Fitting a helical minibinder to a PALP domain protein

The site on this tryptophan synthase beta chain-like PALP domain-containing protein posed a mixed chemical problem. Leucines, a proline and a tryptophan offered nonpolar surface, but they lay among charged side chains and glycines that exposed their backbone. A binder had to cover the greasy parts while compensating any polar groups it stripped of water.

Target sequence: MQESLRAFPRLHNSLVPTPVHRLDGLSDTYSANIYCKRDDLTGFGFGGNKTRKLDFLLADALDQGCDTLIAIGANQSNFCRVAASYGVWGGMEVHLVLGGNRCENPTGNLRVDHLLGVTCHHVDSPDWDNWACEAEGLEKRLTASGKKVYRMPVGGSTPRGALGYVDAFSEIIADHSSLAVEFDAVIHASSSAGTQAGLIVGKAISGWQGQVIGVSVAKPQDEFRQDVLDLARATAVQMDAVVDPSSIVVDDGYIGEGYAARTAGCREAVEMFARRFGVFLDYVYTGKAAAALIDYLRKGRFAQGANVLFIHTGGNIELFE

Starting sequence of the 63-residue binder: SKKLIRQIQKTTLLTKLTTRLIEEIIKNTKRVKEGTTTPEEYERSILRQKILITMIKNTAKLP

A model of the two together, with the target as the first chain:
């Protein structure tokens, strides 16, 4: 796994390996071993799973001779915040294409984007296709002015970006040794497919037999499962690996009324993690994934004594939106 | 055979990164000489050069 990654330029801005600790109260209640991998603590640019992706994405941009970045997302995008942080650090001219209105008093991620001093282009549409169209037009204009542009899709979910979570899977394998356990399942929030695609490729390379469970926060299972499979296969080609389609497990049962719409289970999970463990989730991503974890335990999804890894993918800056 | 493939990949990456670094130095020097840079663009170029140097060093250390 690590030898195959050596073919790809990468940065080391993420604070890795990330810690793993047991969630004792939750584990004891359900006679299981529930662990939290703290990918919220990757540090750079306020941390989160996108730092692992941007270690590869920014290095790729530099390897291609680019001087300008375009990142795409909603006004509260974690990817855009991390991309802007990496671009500023990396000597890039940064442009964010943001779905949502201009805001005089920005909060959360958008406040950080303003503090970073990058150029924000607001698109008054919830439609990701309109965001992508605007970004393509922007790229054409910047290229015509002599810039060398690296345009990244929503979430940085390309085969290059997914390598960040192939690398994270090598850490998960090492965590087996450190904890003297073998995980039966890995659970994470899933939106743009890049995190799950990388983990699935890591599973394929390592031969690990447990489940990677992606809790969708936006897309229905059938559509999103295909997105994950397509990205995992494209990522696997870069790694000379083969993905088994049956390894893609997506659960859409915790979306509620839609993306960013809070659910009772999500509110419960966010409150429980804060009050029981001092761990801050968010109401959009990790709170929904944790709601699934809690429901799985209540319904006896895992055998007694099972070892389950919850990946905290960050995004908790949303609490200050 | 796998060792040879890894050495070819390493050499290819080193060559490409070195080319990018040389291109960046030449472009930045030219902008300064012609008076077509800004302090901000100059600093961005220096940052890219430093990161490219780090990437080259890290790649060269690979077995």
């Amino acid at each position: 796994m690590q030898e195959s990654l050596r073919a790809f330029p990468r940065l080391h801005n993420s604070l890795v390996p990330t810690p793993v600790h047991r969630l004792d109260g939750l584990s004891d209640t359900y006679s299981a071993n529930i662990y939290c991998k703290r990918d919220d603590l990757t540090g750079f640019g306020f941390g989160g799973n996108k730092t692992r992706k941007l270690d590869f994405l920014l290095a790729d941009a530099l390897d291609q001779g680019c001087d300008t970045l375009i990142a795409i997302g909603a006004n509260q995008s974690n990817f855009c915040r991390v991309a802007a942080s990496y671009g500023v650090w990396g000597g890039m001219e940064v442009h964010l294409v943001l779905g949502g209105n201009r805001c005089e008093n920005p909060t959360g991620n958008l406040r950080v984007d303003h503090l970073l001093g990058v150029t924000c282009h607001h698109v008054d549409s919830p439609d990701w296709d309109n965001w992508a169209c605007e970004a393509e037009g922007l790229e054409k204009r910047l290229t015509a002015s002599g810039k060398k542009v690296y345009r990244m899709p929503v979430g940085g979910s390309t085969p290059r970006g997914a390598l960040g979570y192939v690398d994270a899977f090598s850490e998960i394998i090492a965590d087996h040794s450190s904890l003297a356990v073998e995980f039966d399942a890995v659970i994470h929030a899933s939106s743009s497919a890049g995190t799950q695609a990388g983990l699935i490729v890591g599973k394929a390379i390592s031969g690990w037999q447990g489940q990677v469970i992606g809790v969708s926060v936006a897309k229905p299972q059938d559509e999103f499962r295909q997105d994950v499979l397509d990205l995992a296969r494209a990522t696997a080609v870069q790694m000379d690996a083969v993905v088994d389609p049956s390894s893609i497990v997506v659960d859409d049962g915790y979306i509620g009324e839609g993306y960013a719409a809070r659910t009772a289970g999500c509110r419960e999970a966010v409150e429980m993690f804060a009050r029981r463990f001092g761990v801050f989730l968010d109401y959009v991503y990790t709170g929904k994934a944790a709601a699934a974890l809690i429901d799985y335990l209540r319904k006896g999804r895992f055998a007694q004594g099972a070892n389950v890894l919850f990946i905290h993918t960050g995004g908790n800056i949303e609490l200050f939106e | 055979s796998k060792k040879l493939i890894r050495q070819i990949q390493k050499t290819t990456l080193l060559t490409k990164l070195t080319t990018r670094l040389i291109e960046e130095i030449i472009k930045n020097t030219k902008r300064v000489k012609e008076g077509t840079t800004t302090p901000e663009e100059y600093e961005r170029s220096i940052l890219r050069q430093k990161i490219l140097i780090t990437m080259i060093k890290n790649t060269a250390k690979l077995p």

Every structure and binding outcome described here was computed rather than measured. A script chose the mutations, and each mutant was built from and compared with the current lead, the best design up to that point.

Arg6→Trp, in the binder's first helix, was predicted to destabilize the complex severely. The arginine had formed a salt bridge with target Glu3, which a neutral, rigid indole could not reproduce. The mutant could not be placed reliably on the target, so its own contacts were unknown.

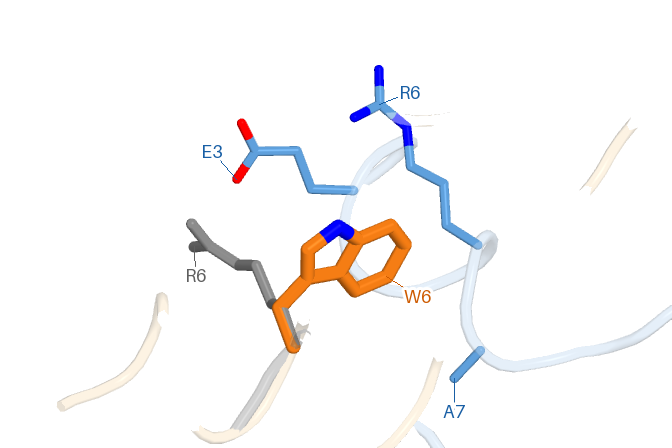
Binder Arg6→Trp is shown with the old side chain in gray, the new one in orange and target Glu3, Arg6 and Ala7 in blue. Only one of the repeated predictions is pictured each time, with dashes for its possible hydrogen bonds; a bond that most other predictions lack is treated as absent in the text.

Leu13→Ala in the first helix, together with Leu52→Ala in the second, was strongly disfavored by the calculation. Binder Leu13 had rested on target Pro9, and binder Leu52 on target Leu62. No dependable binding arrangement emerged, probably because two methyl groups buried too little nonpolar surface, although neither mutation could be blamed individually.

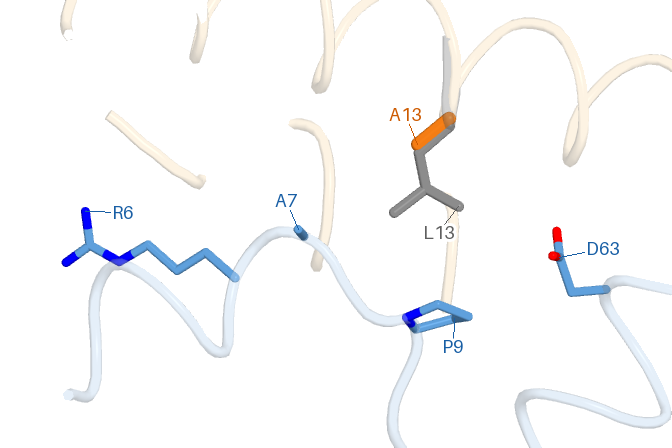
Binder Leu13→Ala appears with target Arg6, Ala7, Pro9 and Asp63.

Combining Arg48→Ala in the second helix with Leu62→Ile in the binder's tail was predicted to be very harmful. Arg48 had lain against target Leu62, Asp67 and Gly91 and hydrogen-bonded to that glycine's backbone, while the tail leucine had touched target Arg6. Alanine lacked arginine's reach and side-chain donors, a plausible cause, but the mutant's placement was uncertain and the tail change may also have mattered.

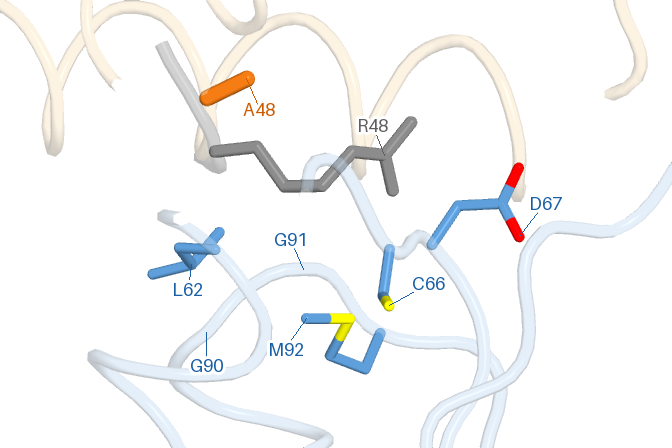
Binder Arg48→Ala is drawn with target Leu62, Asp67 and Gly91.

Lys16→Arg, in the first helix, was predicted to stabilize the complex greatly, and this mutant became the current lead. Both side chains lay against target Asp63 and formed a salt bridge with it, so the contacts alone did not explain the gain. Arginine's flat guanidinium group may have met the carboxylate with better hydrogen-bond geometry.

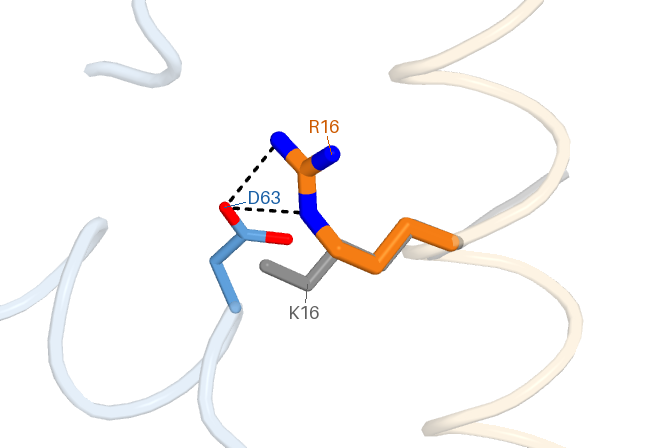
Binder Lys16→Arg is shown beside target Asp63.

Leu17→Asn in the first helix and Pro63→Leu at the binder's end were, as a pair, heavily disfavored by the calculation. The leucine had contacted target Asp63 and the proline target Arg6, and the mutant found no convincing position. Asparagine's poor fit to helices or the loss of proline's rigidity could have contributed.

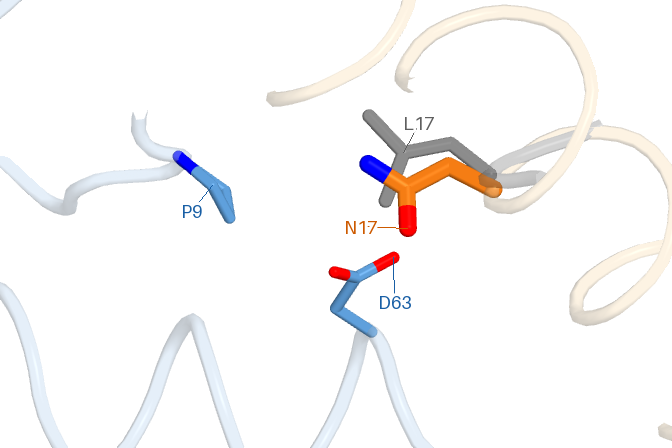
Binder Leu17→Asn appears with target Pro9 and Asp63.

The mutant carrying Arg20→Tyr in the first helix and Arg44→Lys in the second was predicted to form a much less stable complex. Arg20 had touched target Asp63 and Gln64, hydrogen-bonding to the aspartate's backbone. Arg44 had covered target Gly91 and formed a salt bridge with target Glu93. Lysine kept the charge with less reach and tyrosine added a stiff ring, but without a trustworthy model either remained a possible cause.

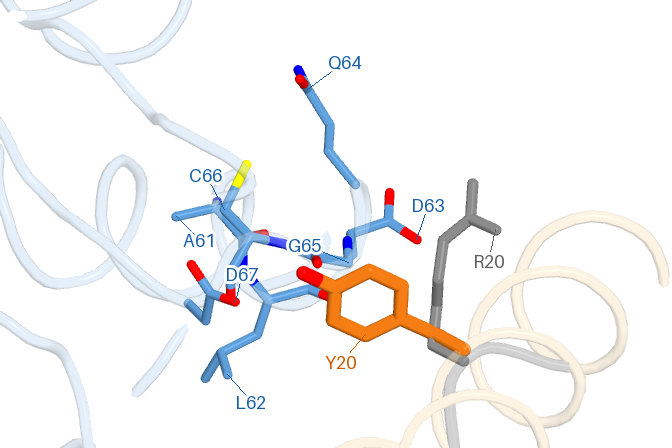
Binder Arg20→Tyr is drawn with target Asp63, Gln64 and Gly65.

Arg6→Trp, now made alongside binder Arg16, was again predicted to be very harmful. In the current lead, binder Arg6 hydrogen-bonded to target Ser4, and tryptophan once more left the docking unresolved. A bulky aromatic seemed ill suited to this polar patch.

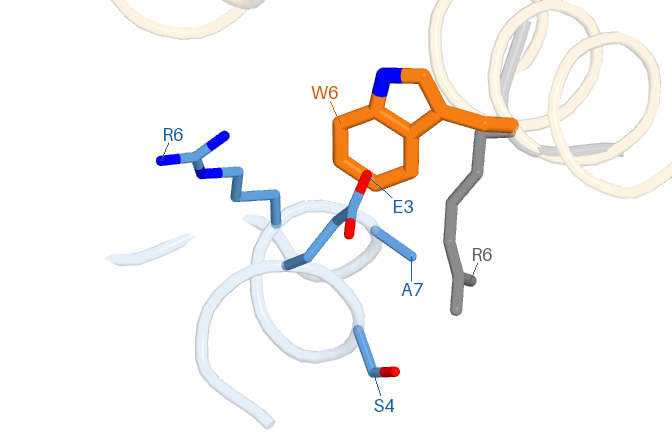
Binder Arg6→Trp appears with target Glu3, Ser4, Arg6 and Ala7.

Arg20→Val, with Ile51→Ala in the second helix, was favored by the calculation, and both were carried forward. Valine gave up the backbone hydrogen bond and only grazed target Leu62, Asp63 and Gly65. Alanine kept isoleucine's contacts with target Leu62 and Trp89 but lost Gly90. Elsewhere, binder Asn58 reached target His12, the Arg6 residues of the two chains met, and binder Pro63 traded its packing against target Arg6 for a backbone hydrogen bond. The smaller side chains may jointly have let the helices settle differently.

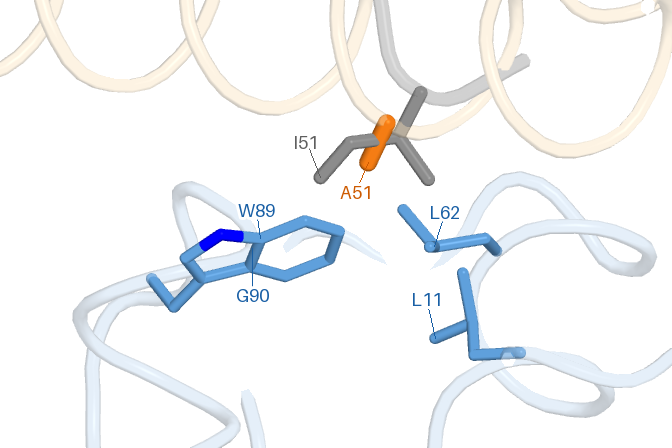
Binder Ile51→Ala is shown with target Leu11, Leu62, Trp89 and Gly90.

Arg44→His was predicted to be harmful. Histidine still touched target Gly91 but lost the contact and salt bridge with target Glu93, presumably because it was shorter and mostly uncharged.

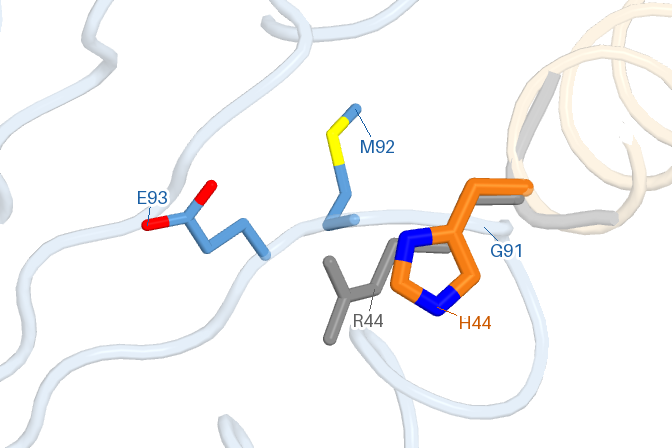
Binder Arg44→His is drawn with target Gly91, Met92 and Glu93.

Arg44→Phe was strongly disfavored by the calculation. It too kept only target Gly91, again pointing to the value of the salt bridge. The contacts did not show why it fared worse than histidine, though a wholly nonpolar ring may have been a poorer neighbor for a carboxylate.

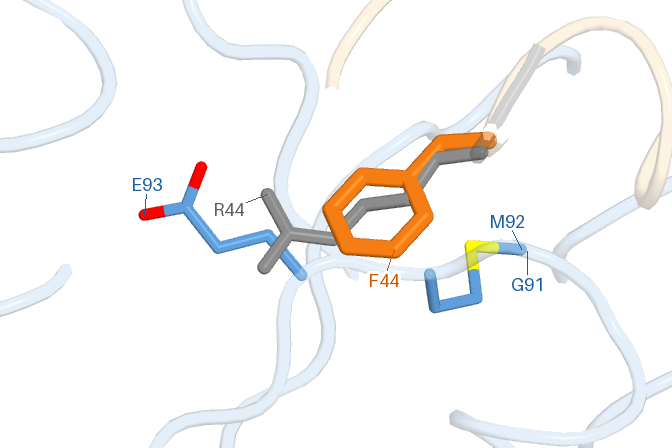
Binder Arg44→Phe appears with target Gly91, Met92 and Glu93.

Together, Arg44→Ala and Met55→Gln, both in the second helix, were predicted to destabilize the complex greatly. Methionine had nestled against target Leu11, Ala59 and Leu62, a nonpolar cluster unlikely to welcome an amide, and alanine could not pair with target Glu93. The mutant had no reliable placement, and the two effects could not be separated.

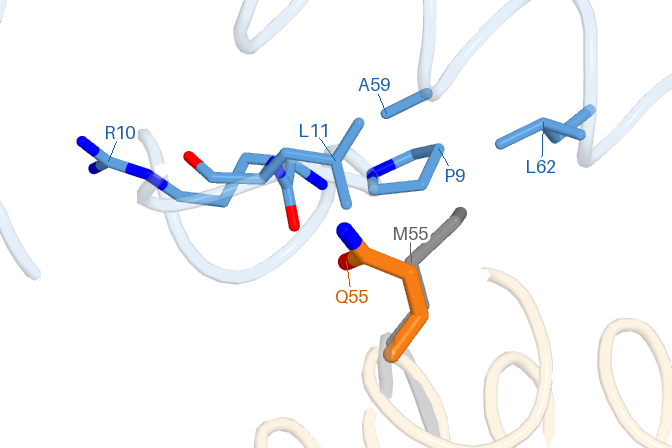
Binder Met55→Gln is shown with target Leu11, Ala59 and Leu62.

Val20→Ala, paired with Asn58→Asp in the second helix, was predicted to be helpful, making this mutant the current lead. Alanine sat against target Asp63, which valine had only brushed, and aspartate retained the contact with target His12. New contacts joined binder Gln9 to target Ala7 and binder Met55 to target Arg10, and binder Lys27 hydrogen-bonded to the backbone of target Gly65. Binder Ala51 left target Leu62, while binder Arg16 kept only its salt bridge. A closer approach by the first helix, or a negative charge near target His12 and Arg10, might have explained the gain.

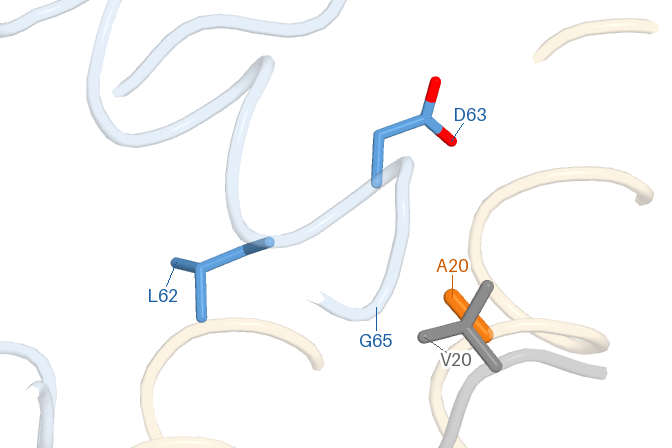
Binder Val20→Ala is drawn with target Leu62, Asp63 and Gly65.

For Arg16→Tyr with Arg48→Tyr, the prediction was severe destabilization. Arg16 had paired with target Asp63, while Arg48 had spanned target Leu62, Asp67, Gly91 and Met92 and made its backbone hydrogen bond. No credible binding geometry emerged, plausibly because neutral rings replaced two flexible cations beside acidic residues.

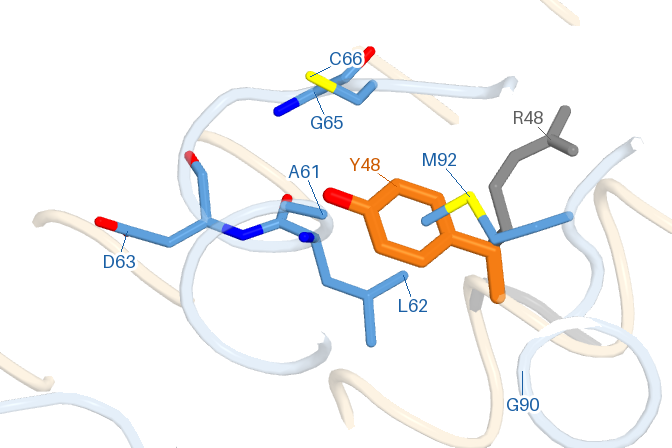
Binder Arg48→Tyr appears with target Leu62, Gly90 and Met92.

Leu52→Ile plus Met55→Asn was disfavored by the calculation by a wide margin. Isoleucine preserved the contact with target Leu62, but asparagine merely skimmed target Pro9, Arg10, Leu11 and Ala59 and no longer reached Leu62. Binder Gln9 and Leu17 also lost their contacts. Poor filling of methionine's nonpolar niche seemed the likeliest cause, though that mutation was not tested alone.

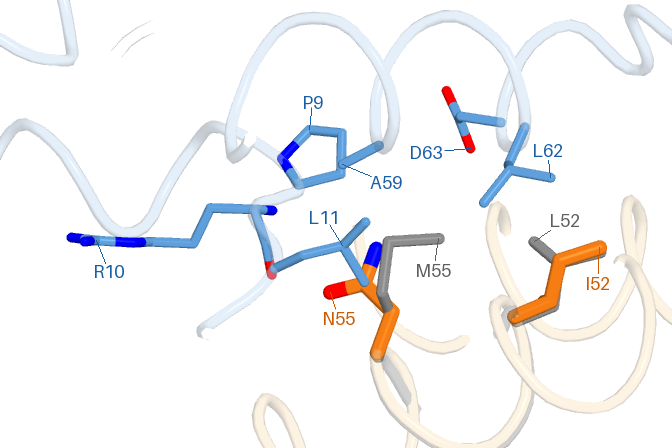
Binder Met55→Asn and Leu52→Ile are shown with target Arg10, Leu11, Ala59 and Leu62.

Arg44→Leu and Leu47→Phe, a turn apart on the second helix, were jointly predicted to be harmful. Both positions still touched target Gly91, but the salt bridge to target Glu93 disappeared, as in the single mutants at position 44. Binder Gln9 and Lys27 lost their contacts too, and a new backbone hydrogen bond between binder Arg6 and target Arg6 apparently did not compensate.

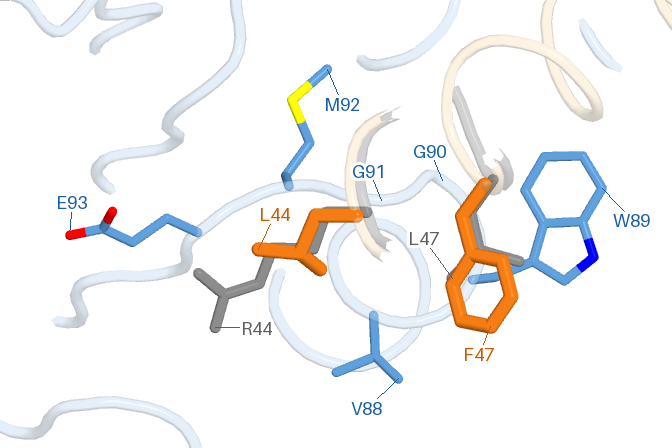
Binder Arg44→Leu and Leu47→Phe are drawn with target Gly91, Met92 and Glu93.

Arg6→Glu was predicted to be harmless but no real improvement, so the current lead was kept. Arginine had paired with target Glu3, whereas glutamate formed a salt bridge with target Arg6 while lying near the like charge of Glu3. Binder Lys2 took over the pairing with target Glu3, and these gains and costs appeared to cancel.

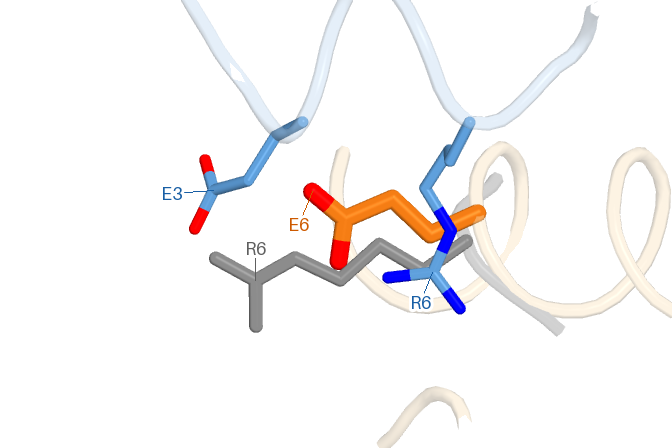
Binder Arg6→Glu appears with target Glu3 and Arg6.

The best design overall carried Lys16→Arg, Arg20→Ala (by way of valine), Ile51→Ala and Asn58→Asp. The calculation favored it greatly over the start and modelled its interface with confidence.

Final sequence: SKKLIRQIQKTTLLTRLTTALIEEIIKNTKRVKEGTTTPEEYERSILRQKALITMIKDTAKLP

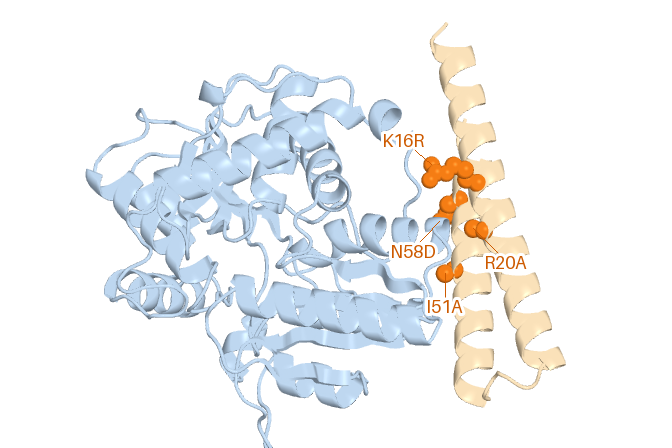
The final complex shows the target in pale blue and the binder in pale orange, with side chains that differ from the start as orange spheres.

For this target, the predictions favored arginines around a nonpolar center. The clearest evidence, from single mutations, supported binder Arg16 facing target Asp63 and binder Arg44 facing target Glu93. Paired mutations suggested, less directly, keeping binder Arg48 against the target's Gly91 backbone, Met55 in its hydrophobic niche, and leucines at binder positions 13, 17 and 52. Small residues at binder positions 20 and 51 and aspartate at 58 were favored, though only tested in pairs. Binder position 6 accepted either charge, apparently because the target offered a partner for each. The changes to avoid, as modelled, were tryptophan at position 6, losing the salt bridge at 44, and probably shrinking the nonpolar side chains at 13, 17, 52 and 55 or making them polar.